# Nanobody substitutions against a YdcH family protein

The target is a YdcH family protein from Nitrospirota: MEREDRVIEMLRQKNWQFRHLEKLHGQLDQSLQEMTRRRVLTPQEEIQKKEFQKKKLAAKDEMTTMIRHFQMGEGADLKSARSNPPLSARGH

The starting binder is a nanobody, numbered sequentially along its chain: QVQLVETGGGLVQPGGSLRLSCTASGFTLSDYLVTWYRQAPGKQRELVAVIFKNPSLTNYTDSVRGRFTISRDNTKNMVYLQMNSLKPEDTAVYYCNVPSPDSWGQGTQVTVSS

Predicted complex (target, then binder):
């Protein structure tokens, strides 16, 4: 968690694409929250909601890929050999 | 080695259309998110459009929404930006980009002027 948070902050500062994806994800999340607060949506609004959900997930997936790629470039394990790579993210 | 090349820029009158192309060598674009950016003189580079690995998922900056369409043809390893209803404010150098490994082309000039 702390290591991943540091990676995220470094990507925010150094990578324009990451900042854009994070902004997009936040904008879509806000729009979806507003739609959830409404009790009834038109058919067109339901289609838009599904598209926003798909875009939000795609943005999240790409950001996750960028974080993992960055972590692999930083990954050093005290006992690591090539056949024993560092673990997945320690988000706890 | 990854190389991106933008083509299709030019001089066009307001209201006109252009289609930009982004090609890649040494690289399969279908595995990546692809972005078009632009940079006008004296301004910072700004995002124009994004196409995700799923080509039905796209996003645009507000100033071009409804006028520009990003698309891809994975059989040709190409990404396109169709620009309609062009305005003088769209004048810029346009770049395509793949965020990982953060590859950029040299850009293609678009000039909208009467």
């Amino acid at each position: 968690m702390e290591r991943e948070d540091r990676v995220i902050e470094m990507l925010r500062q150094k990578n324009w694409q990451f900042r854009h994806l994070e902004k997009l994800h936040g904008q879509l999340d806000q729009s979806l929250q507003e739609m959830t607060r409404r009790r009834v949506l038109t058919p067109q609004e339901e289609i838009q909601k599904k598209e926003f959900q798909k875009k939000k997930l795609a943005a999240k997936d790409e950001m996750t890929t960028m974080i993992r790629h960055f972590q692999m470039g930083e990954g050093a394990d005290l006992k690591s050999a090539r056949s024993n790579p560092p673990l997945s993210a320690r988000g706890h | 080695q990854v190389q991106l090349v933008e083509t299709g820029g030019g001089l066009v009158q307001p209201g006109g259309s252009l289609r930009l192309s982004c090609t890649a060598s040494g690289f399969t674009l279908s595995d990546y998110l692809v972005t078009w950016y632009r940079q006008a003189p004296g301004k910072q580079r700004e995002l124009v459009a994004v196409i995700f690995k799923n080509p039905s998922l796209t996003n645009y900056t507000d100033s071009v929404r409804g006028r520009f369409t990003i698309s891809r043809d994975n059989t040709k390893n190409m990404v396109y930006l169709q620009m309609n209803s062009l305005k003088p404010e769209d004048t810029a150098v346009y770049y395509c980009n793949v965020p990982s490994p953060d590859s950029w082309g040299q850009g293609t000039q678009v000039t909208v002027s009467s």

All structures and binding outcomes here come from prediction rather than measurement.

## Round 1: F52Q

The binder's F52, in CDR2, rests against the target's L21, L24, A58 and A59. If F52Q were the only difference from the starting design, would predicted binding remain the same?

No, it would decrease, and the model cannot place the variant reliably. A polar amide is probably a poor substitute for an aromatic ring on this hydrophobic patch. The starting design remains the running best.

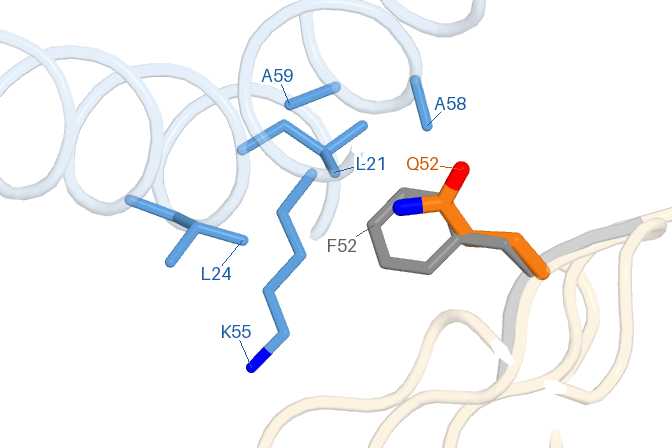
F52Q overlaid on the earlier pose near target L21, L24, A58 and A59, with the old side chain gray, the new one orange and target residues blue. Here and below, any dashes link polar atoms that lie close in one sampled model; the description keeps to bonds found in a majority of the models.

## Round 2: F52N/K53N

Next to F52 and its hydrophobic patch, the binder's K53 grazes the target's E62. Does F52N/K53N cost us anything in predicted binding?

Yes, some binding is lost, and no dependable pose emerges. Another amide at 52 may be the cause, but a positive charge near E62 disappears too, so the effects cannot be separated. The pair is dropped.

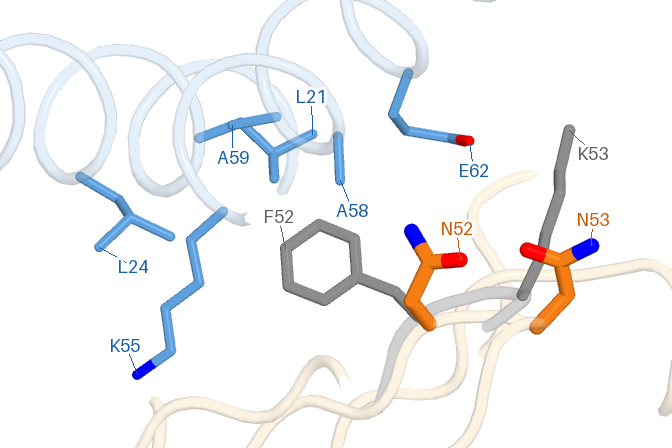
F52N/K53N overlaid on the earlier pose near target L21, L24, A58, A59 and E62.

## Round 3: L33W/S100G

The binder's L33, in CDR1, lies against target E62, while S100, in CDR3, brushes target H69. Would L33W/S100G disrupt predicted binding?

Yes, severely, leaving the binder's position uncertain. Tryptophan may be too bulky here, or glycine may loosen CDR3. Neither substitution is kept.

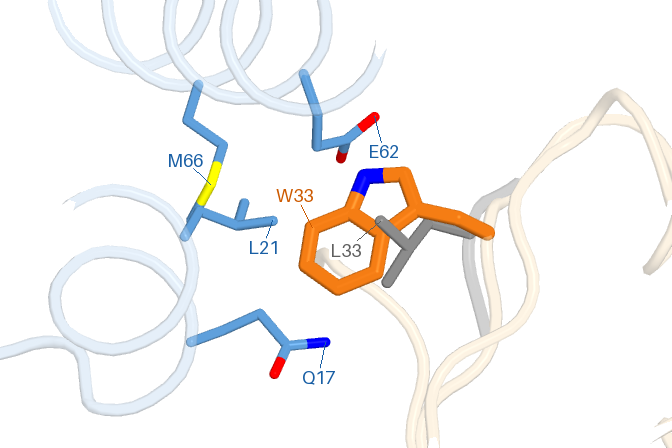
L33W overlaid on the earlier pose near target Q17, L21, E62 and M66.

## Round 4: L57H

The binder's L57, in CDR2, leans on the target's K54. Would L57H help or hurt the modelled interaction?

It would hurt badly, and no convincing complex forms. Leucine can nestle against the hydrocarbon stem of a lysine, which a flat, more polar ring may do less well. L57 stays.

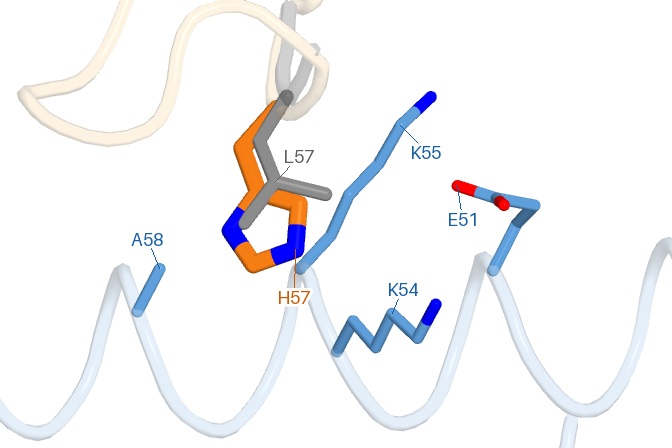
L57H overlaid on the earlier pose near target E51, K54, K55 and A58.

## Round 5: F52V

The binder's F52 still covers the target's L21, L24, A58 and A59. Does the F52V variant weaken or strengthen the predicted association?

It weakens it greatly, with no trustworthy pose. Valine is hydrophobic but short, which suggests that this patch demands reach as well as nonpolar character. F52 stays.

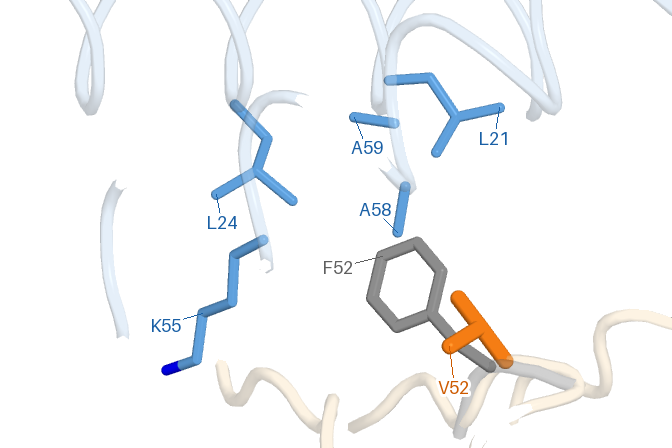
F52V overlaid on the earlier pose near target L21, L24, A58 and A59.

## Round 6: V50D

The binder's V50, in CDR2, only skims the target's H20. If V50D were the only difference from the running best, would predicted binding remain the same?

No, it would increase. The pose shifts, and D50 both presses against H20 and hydrogen bonds to it. A carboxylate can accept a hydrogen bond from histidine, as valine's side chain cannot, which likely explains the gain. V50D joins the running best.

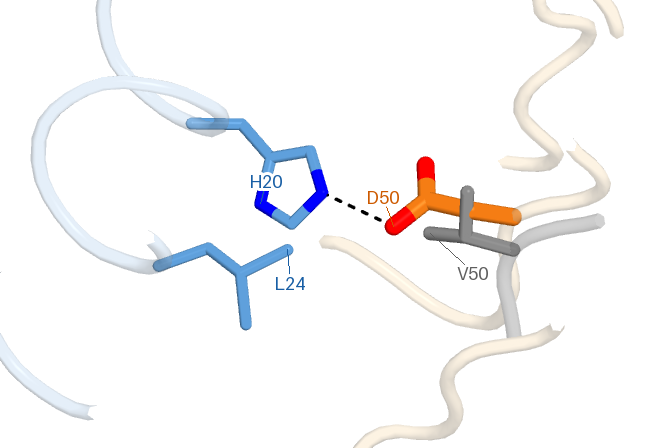
V50D beside target H20 and L24.

## Round 7: L57F

In the running best, the binder's L57 touches target K54 and K55. Does L57F cost us anything in predicted binding?

Yes, a great deal, and the binder no longer docks convincingly. Phenylalanine is hydrophobic, so the failure of this ring as well as histidine points toward shape more than polarity. L57 is retained.

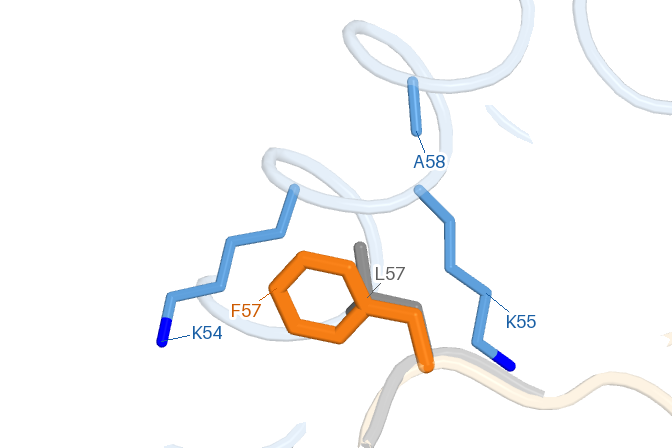
L57F overlaid on the earlier pose near target K54, K55 and A58.

## Round 8: V98Q

The binder's V98, in CDR3, makes glancing contact with the target's Q17. Would V98Q disrupt predicted binding?

No, binding looks undisturbed. Q98 is just as peripheral to Q17. As the pose shifts, binder F52 picks up target A59 and binder Y37 loses Q17. The side chain at 98 seems to matter little, and the running best keeps V98.

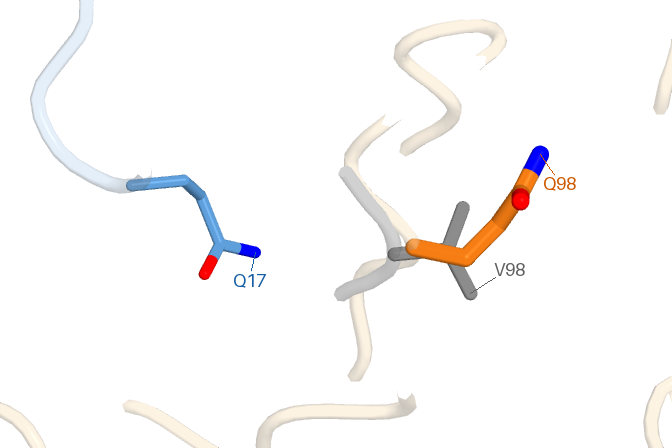
V98Q beside target Q17.

## Round 9: D50V/P99D

The binder's D50 hydrogen bonds to target H20, and P99, in CDR3, sits against target Q17 and M66. Would D50V/P99D help or hurt the modelled interaction?

It would hurt considerably, and the pose becomes unreliable. Restoring valine undoes an earlier gain, but the starting design docked with V50, so P99D probably adds harm by putting a charge beside M66 and removing proline's rigidity. Both are discarded.

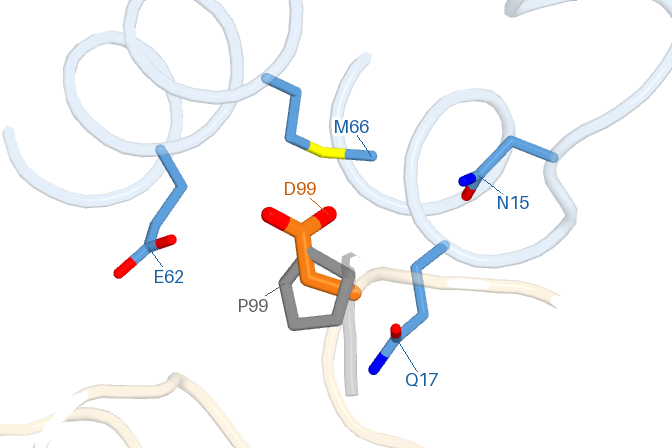
P99D overlaid on the earlier pose near target N15, Q17, E62 and M66.

## Round 10: L33F/S100N

The binder's L33 now meets target L21 and E62, while S100 has no consistent partner. Does the L33F/S100N variant weaken or strengthen the predicted association?

It strengthens it. F33 spans target Q17, H20, L21 and E62, and N100 reaches target H69. The pose moves, with binder F52 gaining target K55 and A59 and binder Y37 losing Q17. Both larger side chains plausibly fill unused space, so neither gets sole credit. The pair is carried forward.

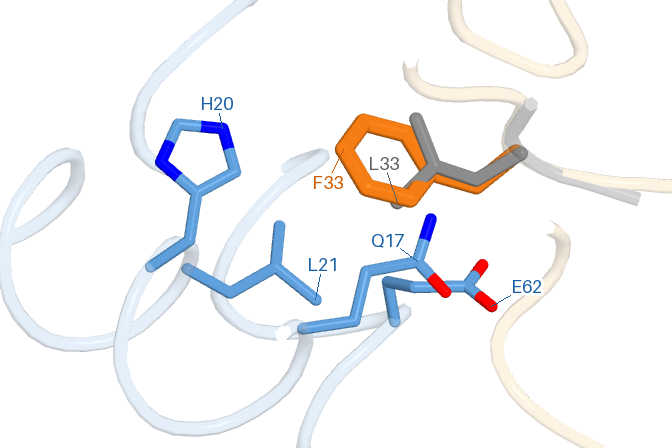
L33F beside target Q17, H20, L21 and E62.

## Round 11: F33A

The binder's F33 lies across the target's Q17, H20, L21 and E62. If F33A were the only difference from the running best, would predicted binding remain the same?

No, it would fall steeply, and the model finds no secure placement. A methyl group presumably leaves a gap where the ring bridged the target's helices. F33 stays.

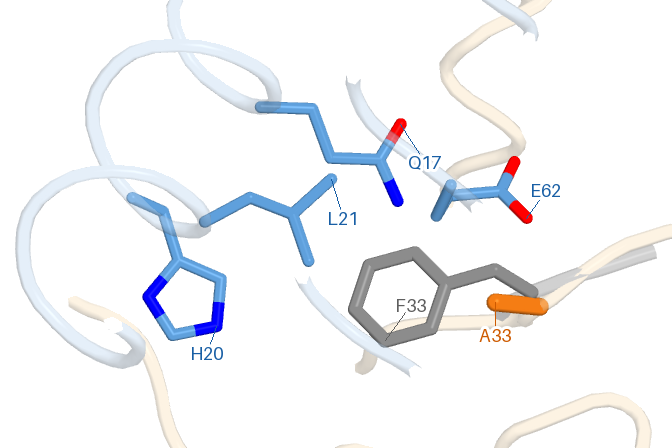
F33A overlaid on the earlier pose near target Q17, H20, L21 and E62.

## Round 12: F52T/N97K

The binder's F52 contacts target L24, K55, A58 and A59. N97, in CDR3, adjoins target Q17 and shares a backbone hydrogen bond with it. Does F52T/N97K cost us anything in predicted binding?

Yes, the loss is large and the pose unresolved. Threonine is about as small as the valine tried at 52 and could be enough to explain this, leaving lysine's part unknown. Neither is adopted.

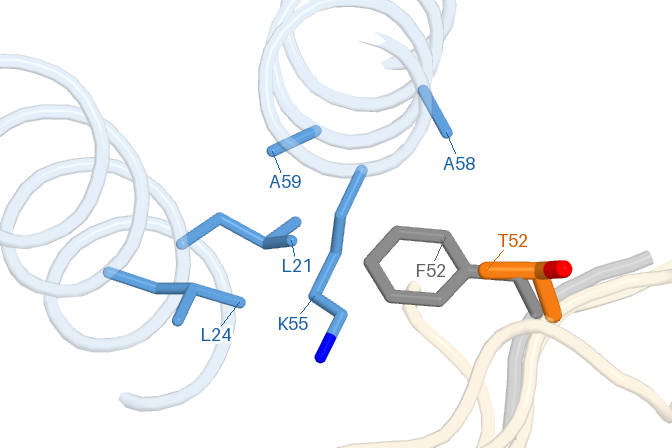
F52T overlaid on the earlier pose near target L21, L24, K55, A58 and A59.

## Round 13: N97V

The binder's N97 still has its contact and backbone hydrogen bond with target Q17. Would N97V disrupt predicted binding?

No, it enhances binding. V97 keeps both interactions, so the contacts do not explain the gain. Valine favors extended backbones and might steady the base of CDR3. N97V enters the running best.

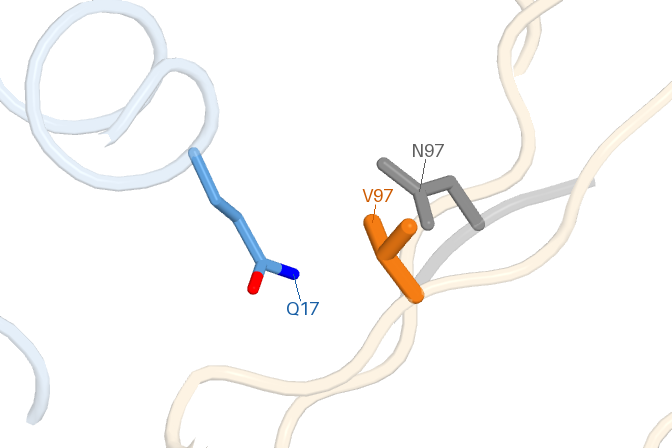
N97V beside target Q17.

## Round 14: T58G/P101I

The binder's T58, in CDR2, makes a backbone hydrogen bond to target K55, while P101, in CDR3, has no lasting target contact. Would T58G/P101I help or hurt the modelled interaction?

It would hurt substantially, although G58 keeps the bond and I101 also stays clear of the target. In a shifted pose, binder F52 gains target L21, L57 gains K55, and N59 hydrogen bonds to K55. However, binder F33 and T35 lose target Q17, and P99 loses M66. Either substitution could loosen the backbone that positions these contacts. Both are left behind.

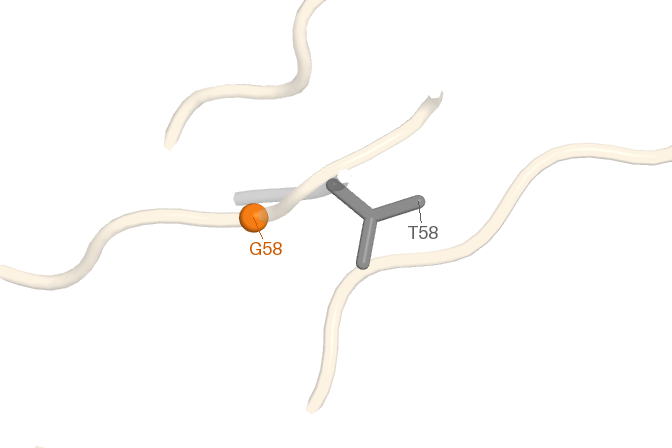
Close-up of T58G, with no target residue near enough to be drawn.

## Round 15: L57Y

The binder's L57 rests on the target's K54. Does the L57Y variant weaken or strengthen the predicted association?

It weakens it sharply, even though Y57 touches target K54, K55 and A58. The pose changes: binder F33 trades target Q17 for H20, binder K53 meets target E62, and binder W104 meets target R90. The ring may push the binder out of its preferred fit, showing that added contacts need not help. L57 stays.

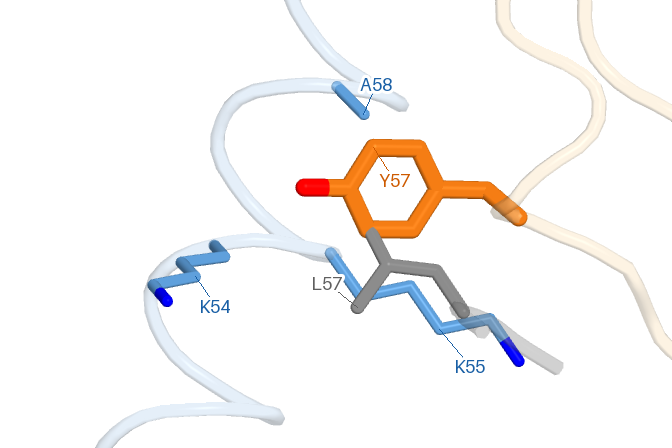
L57Y beside target K54, K55 and A58.

## Round 16: F33N/V97N

The binder's F33 touches target Q17, L21 and E62, and V97 adjoins Q17 with a backbone hydrogen bond. If F33N/V97N were the only difference from the running best, would predicted binding remain the same?

No, it would drop heavily, with no credible pose. V97N reverses a gain, but earlier designs docked with N97, so losing the ring at 33 is probably the larger problem. The pair is rejected.

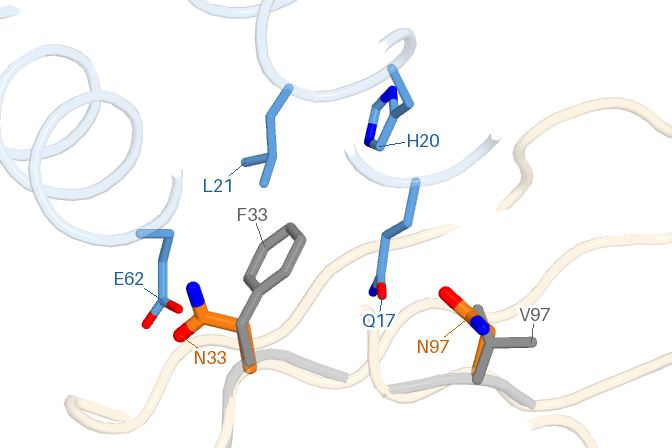
F33N/V97N overlaid on the earlier pose near target Q17, H20, L21 and E62.

## The final design

The overall best carries L33F/V50D/N97V/S100N. It has a confidently modelled interface and is predicted to bind far better than the start.

Its sequence is: QVQLVETGGGLVQPGGSLRLSCTASGFTLSDYFVTWYRQAPGKQRELVADIFKNPSLTNYTDSVRGRFTISRDNTKNMVYLQMNSLKPEDTAVYYCVVPNPDSWGQGTQVTVSS

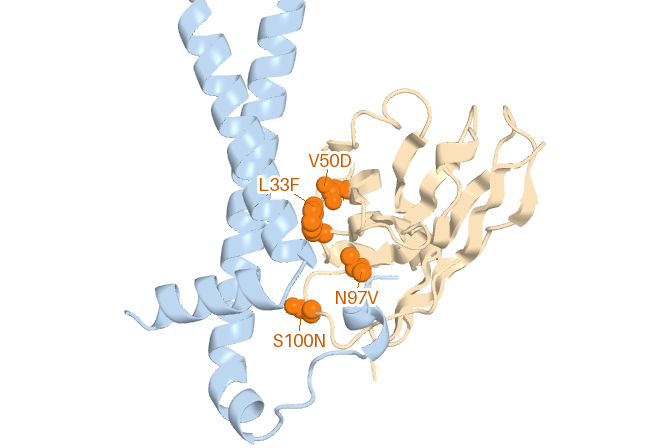
The final complex, with the target pale blue, the binder pale orange and side chains that differ from the start as orange spheres.

## What this target wants from a binder

The predictions favor phenylalanine at binder positions 33 and 52 against a mostly helical surface. In the final model, F33 covers target Q17, L21 and E62, and F52 covers K55, A58, A59 and E62. Position 50 favors aspartate, which hydrogen bonds to target H20. Position 57 favors leucine against target K54, and 97 prefers valine to asparagine beside target Q17.

Other contacts are supported by the model but were not tested singly. Binder T35, Y37, R45 and L47 surround target W16, with T35 also hydrogen bonding to Q17. Binder K53 forms a salt bridge with target E62, T58 has a backbone hydrogen bond to K55, and N59 meets L24. In CDR3, P99 lies against target Q17 and M66, and N100 against H69.

The predictions argue against small or polar side chains at 33 and 52, and against aromatic rings at 57. Tryptophan at 33, aspartate at 99, lysine at 97, glycine at 58 or 100, isoleucine at 101 and asparagine at 53 call for caution, though each fared poorly only alongside another substitution.